# Tuning an antibody against a helix-turn-helix protein

The antibody Fv covered a surface made of helices and an acidic loop, where leucines and aromatic rings lay among charged side chains. That surface belongs to a helix-turn-helix conjugative transposon-like domain-containing protein from Eubacteriales.

Target: MQYNTEFYKLLRQAVYDDTALVRVLDKIMKLINSNSKDDDGEINEDLKSELITYSIELIRNKKIYKKFEI

Starting design: VH: QVQLVESGGGVVQPGRSLRLSCAASGFDIFLSPMHWVRQTTGKGLEWVAIITIREDEKYYADSVKGRLTISRDNSKNTLYLQMNSLRVEDTALYYCARGLFPRGGRGSYIAIWGQGTMVTVSS VL: DIQMTQSPSTLSASVGDRVTITCRASQSISNYLAWYQQKPGKAPNLLIYKASTLKSGVPSRFSGSGSGTEFTLTISSLQPDDFATYYCQQYYDIPTFGQGTRVEIK

All structures and effects described here were computed, and none was measured. Numbering runs sequentially along each chain, with antibody residues marked VH or VL.

In the starting model, CDR-H1 lay against target N35 and K67, CDR-H2 against target Y54, and CDR-H3 and CDR-L2 beside the acidic stretch. Each variant was built on and compared with the best design so far, the incumbent.

## 1. VH A111→D

VH A111, in CDR-H3, only grazed target D39. Substituting aspartate was likely a major setback, and the starting design stayed. The variant could not be placed reliably, perhaps because the new carboxylate was repelled by the acidic loop.

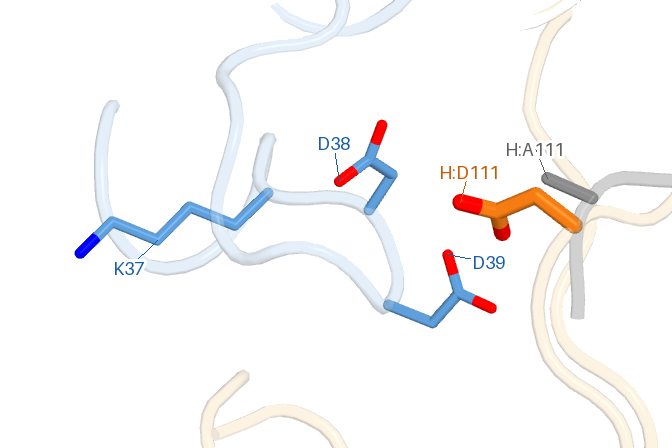
VH A111→D near target K37, D38 and D39, with the old side chain gray, the new one orange and target residues blue. The close-ups each come from a single predicted structure, whose polar contacts are dashed; only those that persist from model to model count as bonds in the text.

## 2. VH F30→D

VH F30, in CDR-H1, rested against target K67 and shared a backbone hydrogen bond with it. With aspartate there, predicted affinity held, and the incumbent was kept. Both contacts survived, although VH I53 lost its backbone hydrogen bond to target Y54. An acid may be an acceptable neighbor for this lysine.

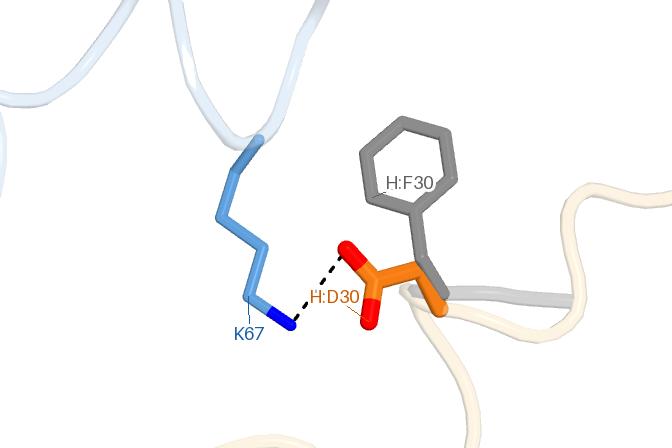
VH F30→D beside target K67.

## 3. VH G26→T

VH G26, in CDR-H1, had no consistent contact with the target. Incorporating threonine was predicted to reduce affinity, so glycine remained. No dependable binding mode emerged. Contacts do not explain this, but glycine may allow a loop shape that threonine resists.

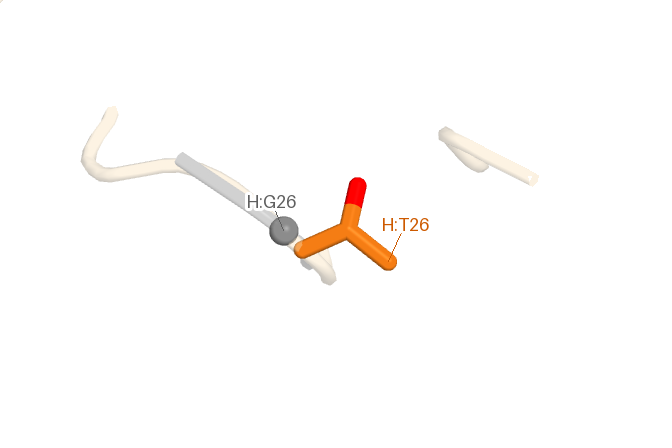
VH G26→T, with no target residue near enough to draw.

## 4. VH R54→L

VH R54, in CDR-H2, formed salt bridges with target E50 and E57 and lay against target Y54. Leucine was evaluated here, and the computed call was unfavorable, leaving the incumbent in place. The variant's position was uncertain, plausibly because leucine cannot pair with glutamates.

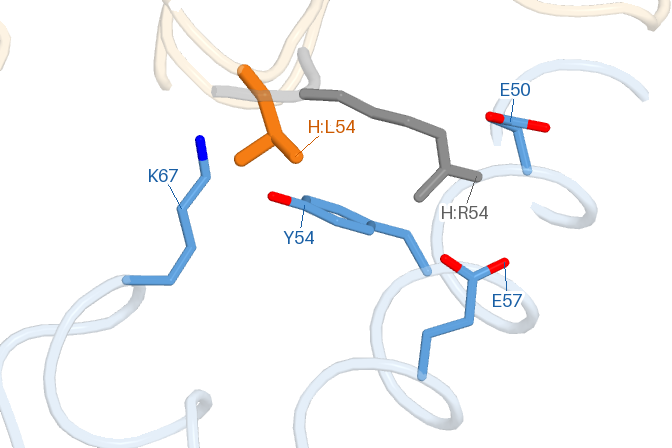
VH R54→L, laid onto the earlier design's pose, with target E50, Y54, E57 and K67.

## 5. VH R103→E

VH R103, in CDR-H3, made no lasting target contact. Introducing glutamate kept predicted affinity about level, and the substitution was not adopted. The new acid sat near the like-charged target E50. That a charge reversal mattered so little suggested the arginine had contributed little.

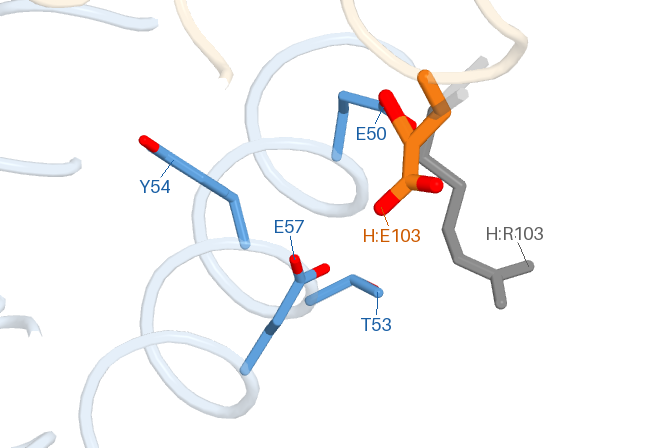
VH R103→E with target E50, T53, Y54 and E57.

## 6. VH D28→T

VH D28, in CDR-H1, nestled against target N35, hydrogen-bonding through both backbone and side chain. Threonine was likely a setback and was discarded. The model gave no trustworthy arrangement. A hydroxyl on a branched side chain may not reproduce the way aspartate accepts a bond from the asparagine amide.

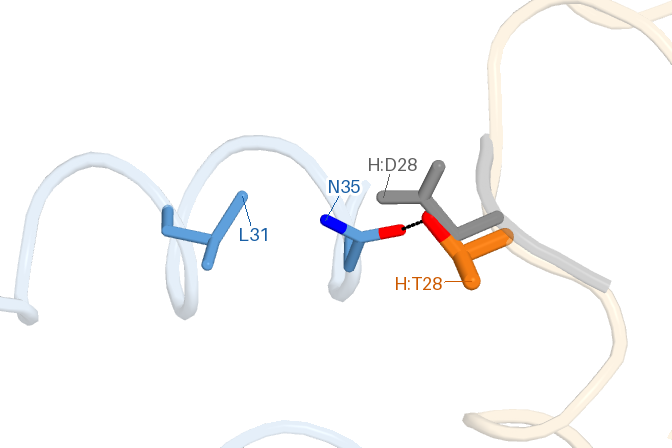
VH D28→T with target L31 and N35.

## 7. VH R103→T

VH R103 still lacked a steady partner on the target. As a result of substituting threonine, predicted affinity increased, and this variant became the incumbent.

VH T103 hydrogen-bonded to target E50 through backbone and side chain. Elsewhere, VH F101 gained contact with target E50, VH N74 bonded to target E69, and VH L31 traded target L51 and F68 for target L31. VH R54 gave up its salt bridge to target E50. A short hydroxyl donor probably suited that glutamate better than a long arginine or another acid, although the wider rearrangement may also have helped.

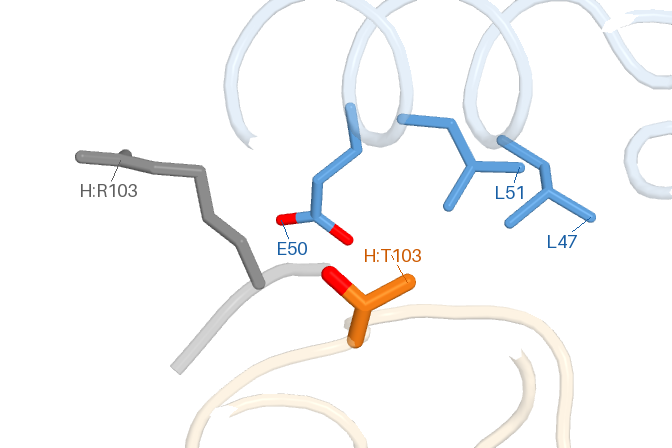
VH R103→T, with the old binder laid onto the new pose, near target L47, E50 and L51.

## 8. VH P102→K

VH P102, in CDR-H3, just brushed target E50. Incorporating lysine was expected to reduce affinity, and proline was retained.

The lysine found no stable partner despite the acids nearby. VH L31 regained target L51 and F68, and VH I53 met target E50. However, VH I53 lost its backbone bond to target Y54, and salt bridges from VH E55 to target K63 and VH D56 to target K67 broke. Proline's rigidity may have helped hold the interface in register.

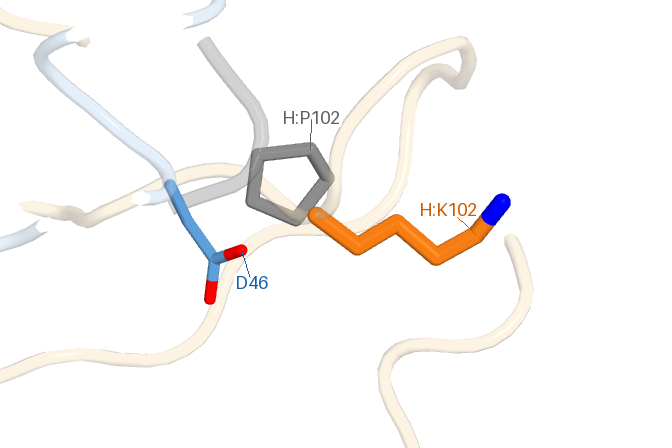
VH P102→K, with the old binder laid onto the new pose, near target D46.

## 9. VH R54→L with VH T103 present

In this incumbent, VH R54 lay against target Y54 and bridged only to target E57. Leucine was evaluated again, and the computed call was strongly unfavorable, so arginine stayed. No convincing complex formed. In both backgrounds, a hydrophobic side chain apparently could not replace one that offered charge as well as packing.

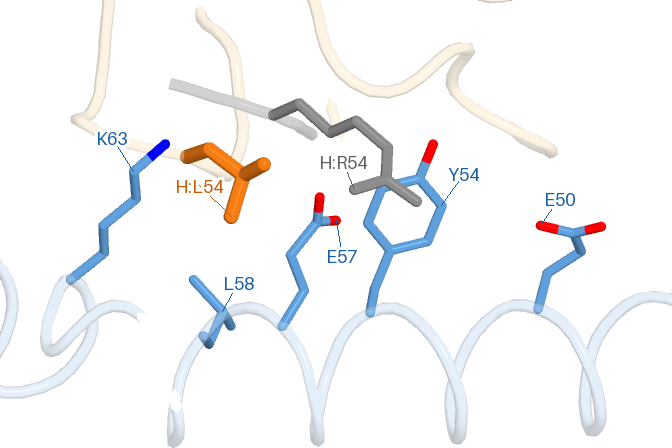
VH R54→L with target E50, Y54, E57, L58 and K63.

## 10. VH F101→L

VH F101, in CDR-H3, pressed against target D46 and E50. Introducing leucine raised predicted affinity greatly, making this variant the incumbent, with VH T103 carried forward. The leucine kept those contacts and also reached target L47. A smaller, more flexible side chain probably fitted between the acids to meet this hydrophobic residue more easily than a rigid ring.

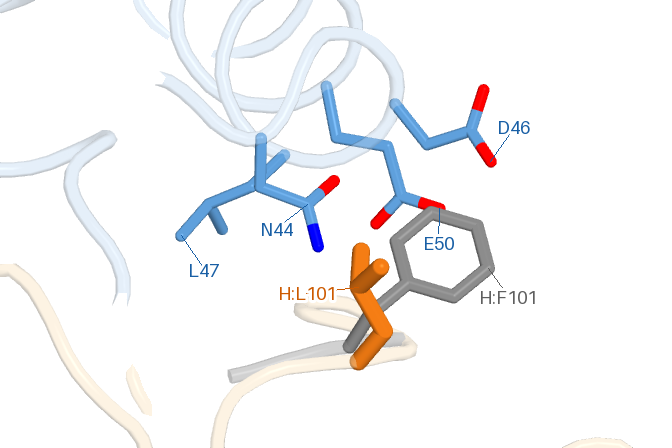
VH F101→L with target N44, D46, L47 and E50.

## 11. VH L100→I

VH L100, in CDR-H3, lightly touched target D38 and L47. Isoleucine was likely a severe setback and was not kept. It packed against target L47, but VH L101 lost target D46 and L47, and VH N74 lost its bond to target E69. Branching nearer the backbone may have displaced the neighboring leucine.

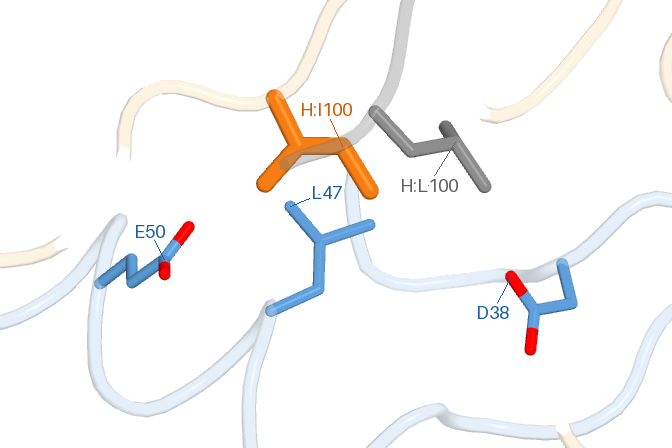
VH L100→I with target D38, L47 and E50.

## 12. VH F30→L

VH F30 now lay against target F68 as well as K67, keeping its backbone bond to the latter. With leucine there, predicted affinity fell sharply, and phenylalanine remained. The binding mode was unresolved. Aspartate had been tolerated earlier, so either the ring mattered more once it met target F68, or leucine suited the lysine less well than a ring or an acid.

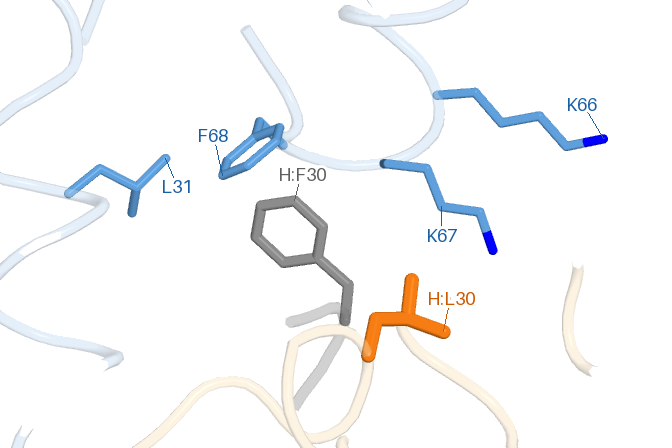
VH F30→L with target L31, K66, K67 and F68.

## 13. VH D28→E

VH D28 still gripped target N35 through packing and hydrogen bonds. Incorporating glutamate was predicted to reduce affinity steeply, and the incumbent stood. Only the backbone bond survived. Together with the threonine result, this suggested that the site needed aspartate's length as well as its carboxylate.

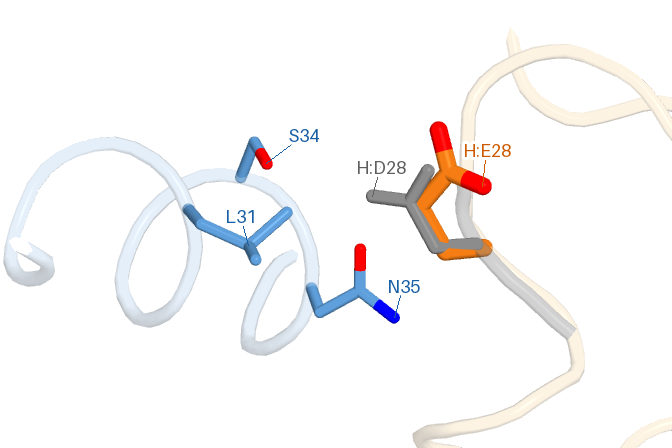
VH D28→E with target L31, S34 and N35.

## 14. VH I53→Q

VH I53, in CDR-H2, leaned on target Y54 and made backbone hydrogen bonds with target Y54 and K67. The computed call on glutamine was strongly unfavorable, so isoleucine stayed. The variant had no well-defined placement. A flexible polar side chain probably covered the tyrosine ring less well.

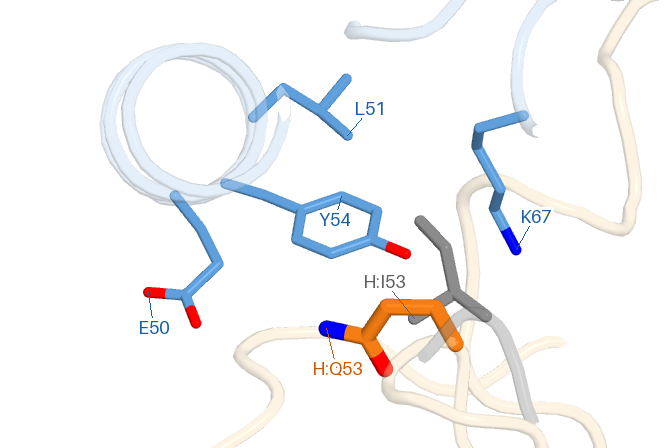
VH I53→Q with target E50, L51, Y54 and K67.

## 15. VH L100→A

VH L100 had only glancing contact with target D38 and L47. Introducing alanine lowered predicted affinity drastically, and leucine was retained. The complex could not be modelled with confidence. Since isoleucine also fared badly, leucine's particular bulk and shape may have supported CDR-H3 more than its light contacts implied.

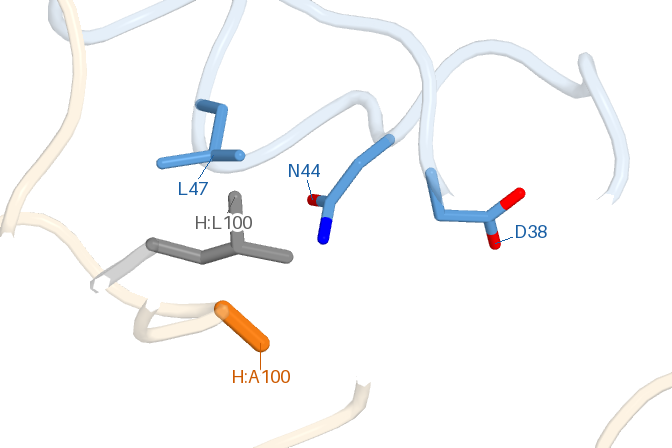
VH L100→A with target D38, N44 and L47.

## 16. VH L31→N

VH L31, in CDR-H1, sat against target L31 and N35. Asparagine was likely a large setback, and the incumbent was unchanged. No reliable fit was found. Although similar in size, a polar amide was presumably a poor partner for the target's leucine.

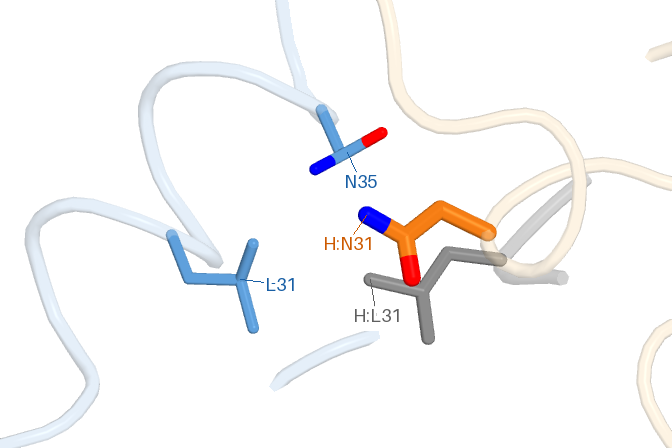
VH L31→N, laid onto the earlier design's pose, with target L31 and N35.

## What the predictions favor for this target

The best design was variant 10, carrying VH R103→T and VH F101→L. It was predicted to bind far better than the start, with moderate confidence in the modelled interface.

Final design: VH: QVQLVESGGGVVQPGRSLRLSCAASGFDIFLSPMHWVRQTTGKGLEWVAIITIREDEKYYADSVKGRLTISRDNSKNTLYLQMNSLRVEDTALYYCARGLLPTGGRGSYIAIWGQGTMVTVSS VL: DIQMTQSPSTLSASVGDRVTITCRASQSISNYLAWYQQKPGKAPNLLIYKASTLKSGVPSRFSGSGSGTEFTLTISSLQPDDFATYYCQQYYDIPTFGQGTRVEIK

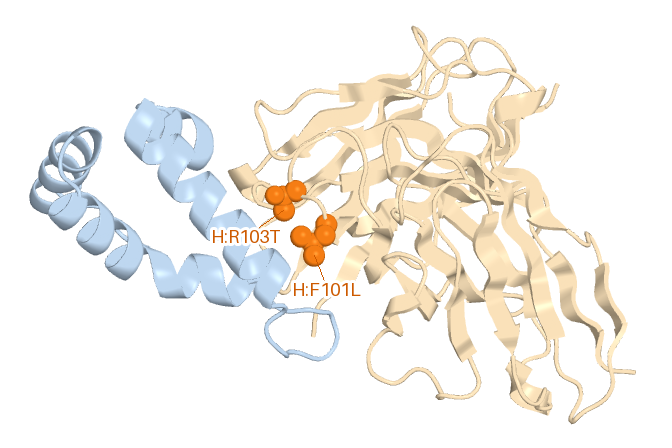
The final complex, with the target pale blue, the binder pale orange and the side chains that differ from the start as orange spheres.

In CDR-H3, the predictions favored leucine at VH 101 to reach target L47 and a small hydroxyl donor at VH 103 for target E50. Leucine at VH 100 and proline at VH 102 appeared to support that arrangement.

In CDR-H1, they favored aspartate at VH 28 for target N35 and a hydrophobic side chain at VH 31 for target L31. Phenylalanine at VH 30 served target K67 and F68, though aspartate was tolerated earlier. In CDR-H2, target Y54 and E57 were best met by hydrophobic VH I53 and positive VH R54.

Other modelled contacts were never tested by substitution. These included VH R98 with the backbone of target N35 and K37, VH E55 and D56 with target K63 and K67, and VL K50, K55 and S56 with target D46, D39 and D40, respectively.

The predictions argued against an acid at VH 111 beside the acidic loop, polar replacements at VH 31 or 53, and removing the charge at VH 54. They also discouraged disturbing VH G26 or P102, and assuming that close relatives, such as aspartate and glutamate or leucine and isoleucine, are interchangeable.